Scientist: The target is a DUF488 domain-containing protein from Selenomonas montiformis, or possibly one domain of it: MQHIFLLSAYEITAAAFFQKLKQERTDLVLDIRLNNTSQLCGFTKEKDLSFFVSQLTGAAYIHDLDFAPTKQLLDGYIKEHLPWNEYATAYLKLLNQRHGERLWEERYKKYGSVCLLGTETKKRRSHNEVLLDVLQNGF

The starting design is a 93-residue minibinder: NKDRDVILDYFIEFLEKNEELARKFFDALDKDDPEGLKVARETFKEIMEELLKEASKEGFSESMLKVAREFAKDMEEYLKKRRKEAKDDDDDD

A model of the two together, with the target as the first chain:
């Protein structure tokens, strides 16, 4: 069975991030963030993160927008204060519209240990939690 | 490569123990401009100098120290490439 776990790009040091990847024997970091190139991403900006994941841990790094929220949905959650349950439900509907189960089977089932990189903080949940749930419990 | 994995674990642990130096490196890298990338490279060199000194003191073999220097070379090449790319992008409108 596939080992799937979550990491956030926020509220974590680079050292702790890479230590976690080593501890989990990660084969793939799957970045499902809508935005991963802004100054606010810090060490997790795609260019640098892709290099560091490969060099420090040996894992593959892939940014896959098919598993990211749309801008409209994300803005609804972050800027318009859409409640978590409504955001999560809309994100799951989006995954199903995109044929997320088939995409996962085709692209990522071959990896033994997968990190879903999201954007959770102490105050905010992230869509990677929803994806993890359906991968473990069924779409 | 087992030897490289040992060095990478040591490097990550070194960053955890030396939080200020690690933060200086990643903050400088994050500026994503030629001056920031210059500082990032200088800071990485300082990190590796201290790491190699500590590893030697702890009795790492010459073959393991060579692996650590090879890792440092790979990182130096990446940081140089990043700075070259940042300089070229400064000319774009």

What is the site like?

Colleague: It is a largely helical surface where phenylalanines, alanines and a leucine lie among lysines, glutamines and an aspartate. Binder helices 1, 2 and 4 rest against it. All structures and binding effects here come from computation, not experiment.

Scientist: Binder D5, in helix 1, forms a salt bridge with target K22. Could D5E weaken the interaction?

Colleague: Unlikely; predicted binding stays similar, and D5 remains. The longer glutamate only grazes target K22, suggesting this bridge matters little.

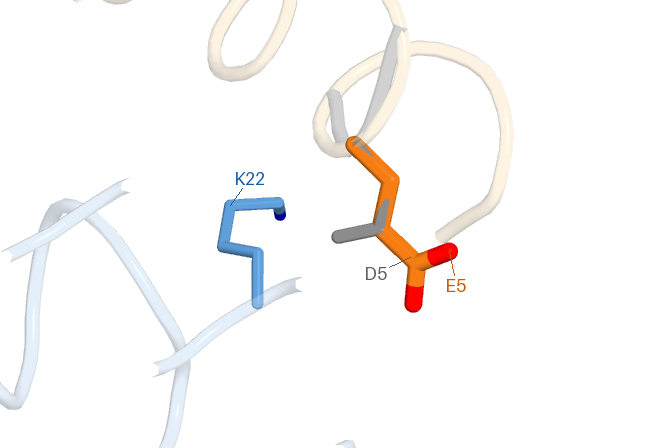
D5E beside target K22, with the old side chain gray, the new one orange and the target's residues blue. Only one of the repeated predictions is pictured each time, with dashes for its possible hydrogen bonds; the text goes by what most predictions agree on, which may be fewer bonds.

Scientist: What verdict would you give E16A, where the helix 1 glutamate rests against target A15?

Colleague: Favourable; predicted binding goes up, and this becomes the parent sequence. Alanine just brushes target A15 and Q19. Removing a charge beside a nonpolar surface may help.

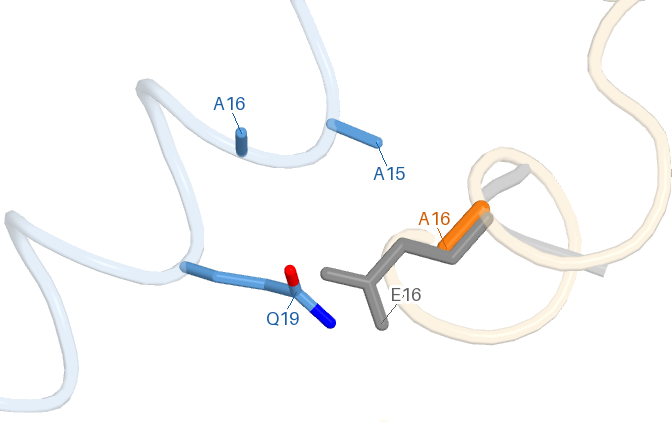
E16A with target A15, A16 and Q19.

Scientist: Binder F71, in helix 4, contacts target L56. Where does F71A stand relative to the parent sequence?

Colleague: Level in the predictions, so it isn't kept. Alanine makes no lasting contact, so the ring seems dispensable.

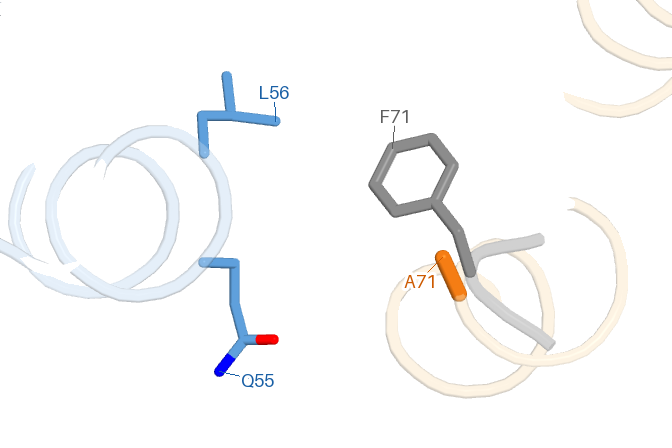
F71A with target Q55 and L56.

Scientist: Binder A16 lightly touches target A15 and Q19. Could A16Y weaken binding?

Colleague: Yes, it is predicted to. Tyrosine lies against target A15 and A16, but added contact brings no benefit. This position appears to prefer a small side chain.

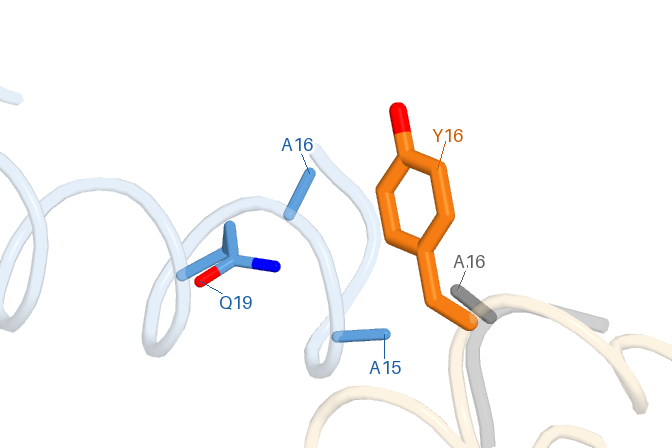
A16Y with target A15, A16 and Q19.

Scientist: Binder D32, in a loop, forms a salt bridge with target K47. Your verdict on D32K?

Colleague: Very unfavourable; predicted binding falls sharply. The bridge disappears, and the lysine scarcely reaches target K45. A positive charge is probably repelled by these two target lysines.

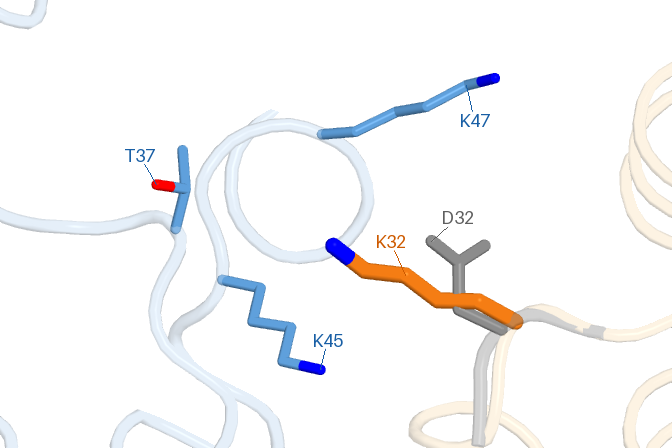
D32K with target T37, K45 and K47.

Scientist: In the parent sequence, D5 grazes target K22 and D32 pairs with target K47. Where does D5N with D32K stand?

Colleague: Far behind, by prediction. Binder N5 still grazes target K22, and K32 merely brushes target Q39. Since D32K alone fares similarly, the charge reversal is the likely cause.

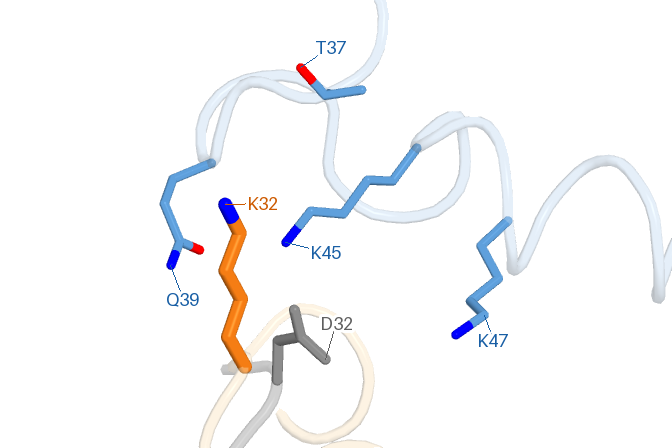
D32K with target T37, Q39, K45 and K47.

Scientist: Binder F25, in helix 2, meets target F52, while terminal D93 has no stable contact. Could F25L with D93S weaken the interaction?

Colleague: Yes, weaker binding is expected. Neither new residue holds a target contact. I suspect leucine cannot replace the ring's reach to target F52, though this design doesn't separate the changes.

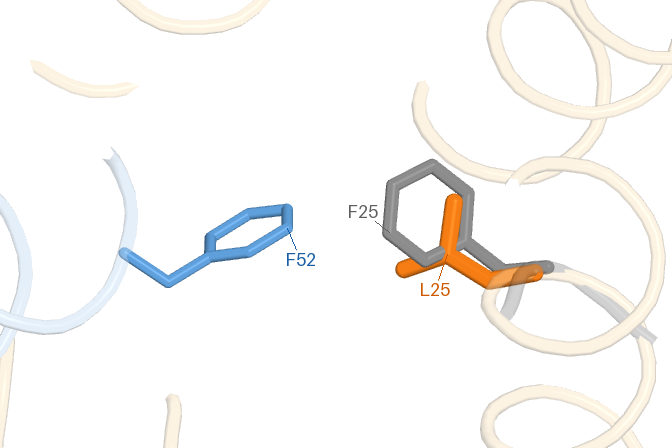
F25L with target F52.

Scientist: Binder D30, in helix 2, has backbone hydrogen bonds to target Q39 and K45, touches target G42 and forms a salt bridge with that same lysine. Binder D32 pairs with target K47. How do you judge D30N with D32E?

Colleague: Neutral; predicted binding is flat, and neither is kept. Binder N30 touches target G42 and hydrogen-bonds to target K45. Binder E32 now bridges to that lysine but approaches the negative target D48, and binder Y78 loses its bond to target K47's backbone. Gains and losses may cancel.

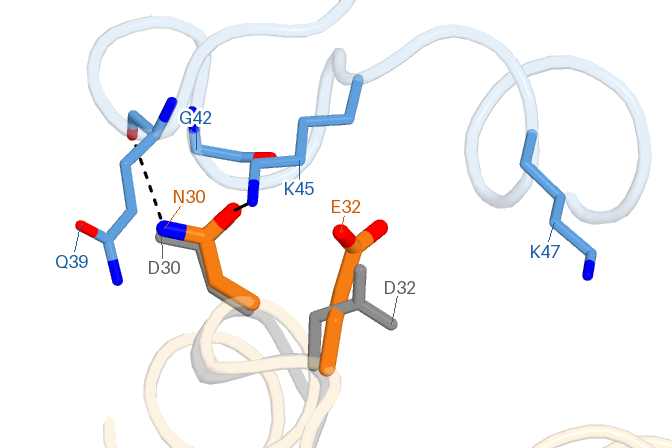
D30N and D32E with target Q39, G42, K45 and K47.

Scientist: Back to binder F25, against target F52. Where does F25E stand?

Colleague: Behind the parent sequence in predicted binding. Glutamate, like leucine, loses the contact, which suggests the aromatic pairing matters.

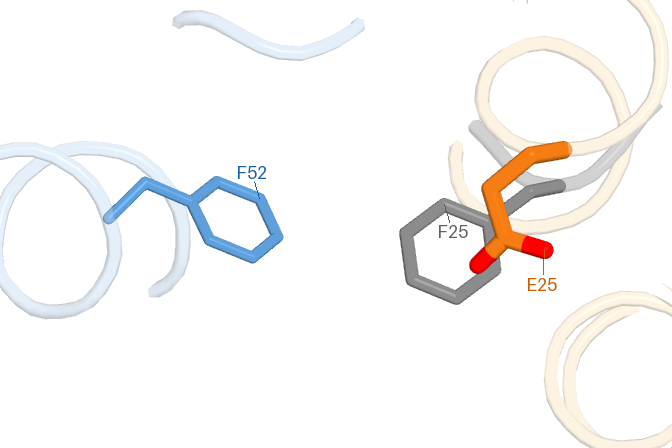
F25E with target F52.

Scientist: Could D93S alone weaken binding, given that D93 has no regular target partner?

Colleague: Unlikely; it is expected to stay similar, and isn't adopted. Serine finds no partner either. That points to F25L as the cause of the earlier pair's loss.

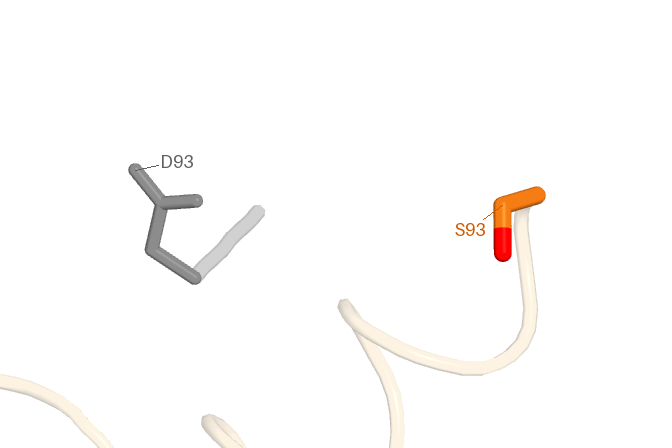
D93S, with the old binder laid onto the new pose and no target residue close enough to draw.

Scientist: Binder D9, in helix 1, forms a salt bridge with target K22, and L29, in helix 2, lies against target D48 and F52. Your verdict on D9E with L29N?

Colleague: Unfavourable; computed binding goes down. Binder E9 hardly reaches target K22, and N29 hydrogen-bonds to target D48 but leaves target F52. Binder Y78 also loses its bond to target K47's backbone. The lost bridge or the lost nonpolar contact could be responsible.

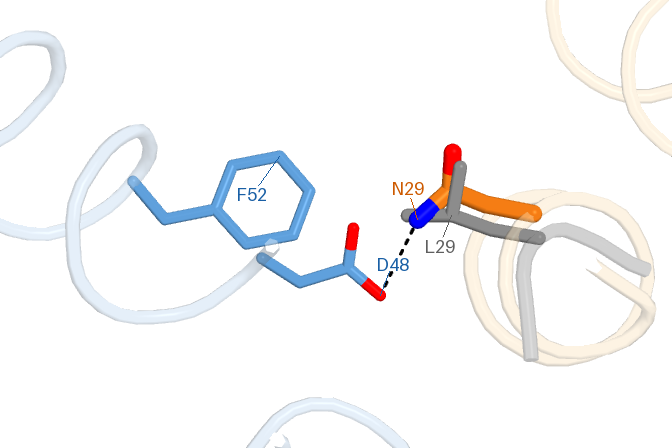
L29N with target D48 and F52.

Scientist: Binder L15, in helix 1, only skims target A15. How does L15K compare with the parent sequence?

Colleague: It is predicted to fall behind. Lysine makes no lasting contact and the binder shifts: its I12 leaves target F18 and Q19, and its F25 leaves target F52, although its F26 gains target A15 and F18. The leucine may help position the binder's helices.

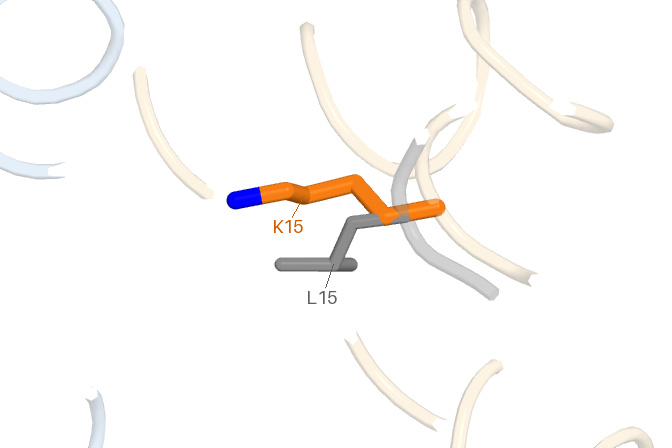
L15K, with the old binder laid onto the new pose and no target residue close enough to draw.

Scientist: Binder L8, in helix 1, contacts target L56, and D30 engages target Q39, G42 and K45. Could L8G with D30A weaken the interaction?

Colleague: Unlikely; it is predicted to strengthen it, and both changes enter the parent sequence. Glycine hardly touches target L56, but binder I12 now reaches it. Alanine keeps the contact with target G42 and the backbone bond to target K45, while binder D32 takes over the salt bridge to that lysine. Neighbours seem to compensate, but neither change can be credited alone.

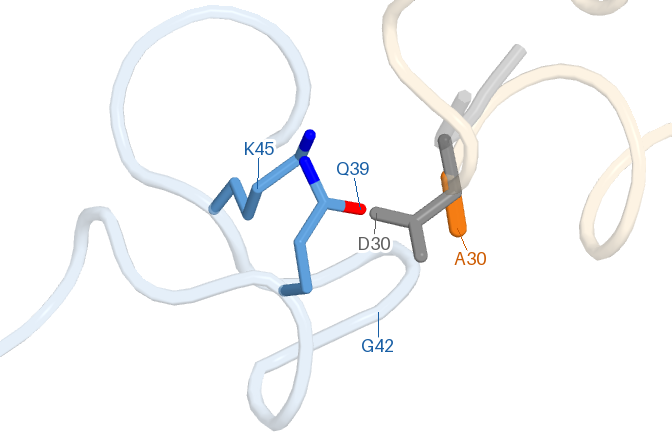
D30A with target Q39, G42 and K45.

Scientist: Binder A72, in helix 4, has no persistent target contact. What is the verdict on A72G?

Colleague: Neutral; modelled binding is flat, so alanine stays. Glycine doesn't engage the target either, which probably explains it.

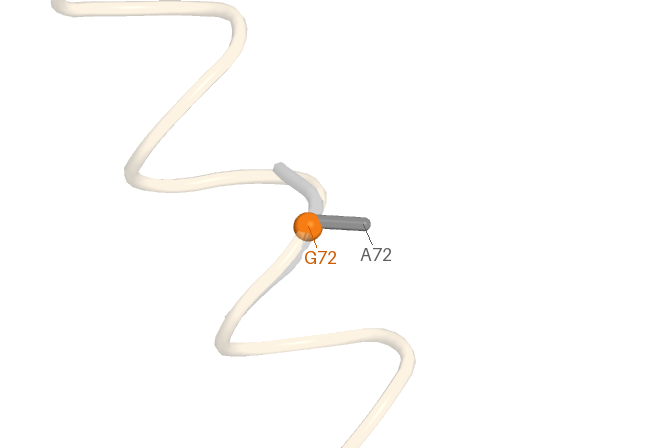
A72G, with no target residue close enough to draw.

Scientist: Binder G8 skims target L56. Binder Y78, in helix 4, rests on target F51 and hydrogen-bonds to target D48 and the backbone of target K47 and D48. Where does G8P with Y78H stand?

Colleague: Level by prediction, so neither is retained. Proline sits against target L56. Histidine keeps target F51 and a bond to target D48, but loses the backbone bonds. It may preserve enough of tyrosine's role, or the changes may offset each other.

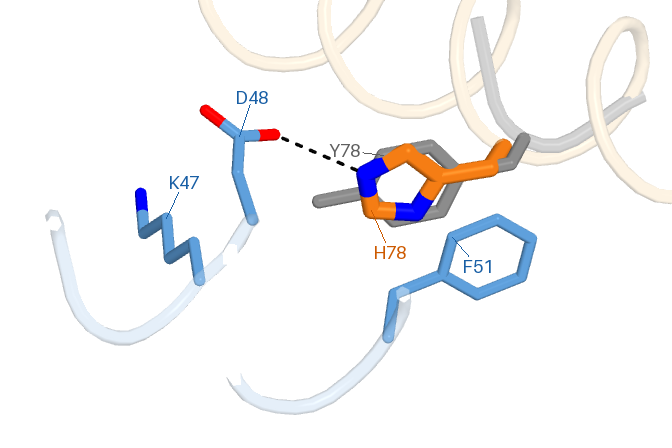
Y78H with target K47, D48 and F51.

Scientist: Binder M75, in helix 4, nestles against target F51 and F52. Could M75I weaken binding?

Colleague: Unlikely; stronger binding is expected, and it joins the parent sequence. Isoleucine touches the same two rings, so the contacts don't explain the gain. Its branched, less flexible side chain might fit more snugly.

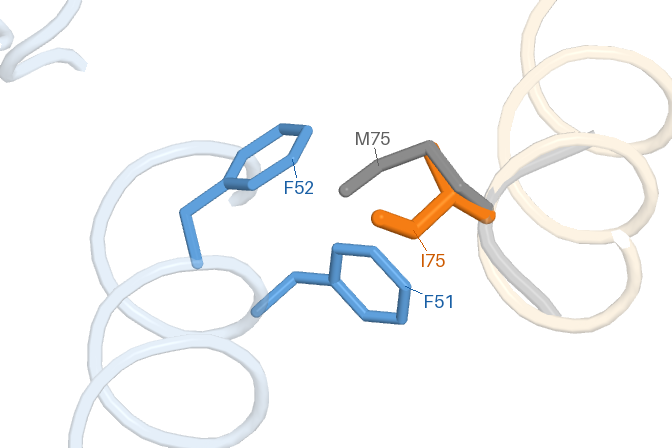
M75I with target F51 and F52.

Scientist: Binder F11, in helix 1, leans on target L56. How would you judge F11K?

Colleague: Unfavourable; predicted binding drops. Lysine still reaches target L56, but a charged chain is probably a poorer partner for leucine than a nonpolar ring.

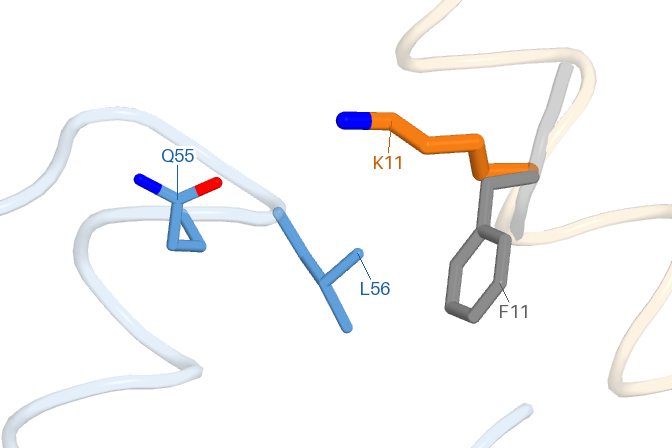
F11K with target Q55 and L56.

Scientist: Binder D74, in helix 4, grazes target F51 and Q55. Where does D74A stand?

Colleague: Level with the parent sequence in computed binding, and it isn't kept. Alanine grazes the same residues, suggesting a peripheral position.

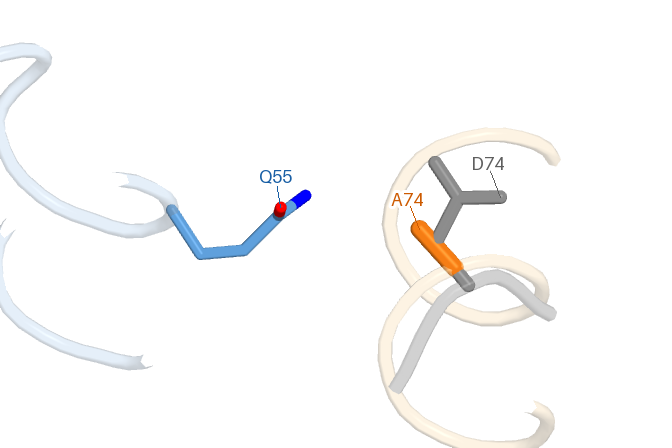
D74A with target Q55.

Scientist: Which design is best overall?

Colleague: The one carrying L8G, E16A, D30A and M75I, predicted to bind far better than the start: NKDRDVIGDYFIEFLAKNEELARKFFDALAKDDPEGLKVARETFKEIMEELLKEASKEGFSESMLKVAREFAKDIEEYLKKRRKEAKDDDDDD

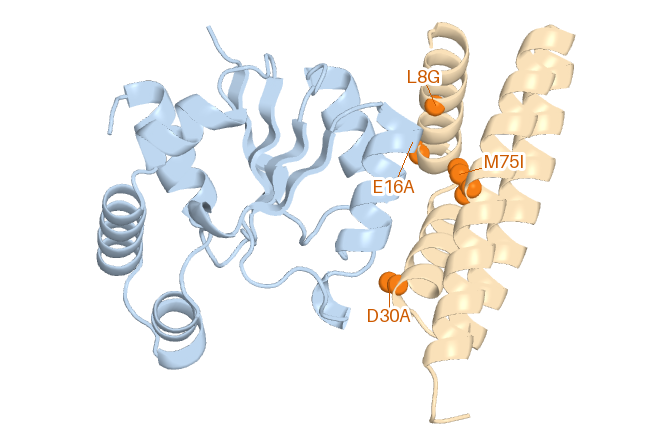
The final complex, with the target pale blue, the binder pale orange and side chains that differ from the start as orange spheres.

Scientist: What does this target want from a binder?

Colleague: The predictions favour nonpolar cover for its hydrophobic patch: an aromatic binder F25 on target F52, F11 on target L56, and isoleucine over methionine at 75, on target F51 and F52. Binder I12, F26 and L29 extend that cover, though none is tested alone.

Around the patch, they favour an acid at binder position 32, near target K45 and K47, and a small residue at 16. Binder D9 pairs with target K22, and binder Y78 and R82 with target D48. Glycine at 8 and alanine at 30 are favoured as a pair.

They argue against a positive charge at binder position 32 above all, and also against tyrosine's bulk at 16, lysine at 11 or 15, and losing the ring at 25.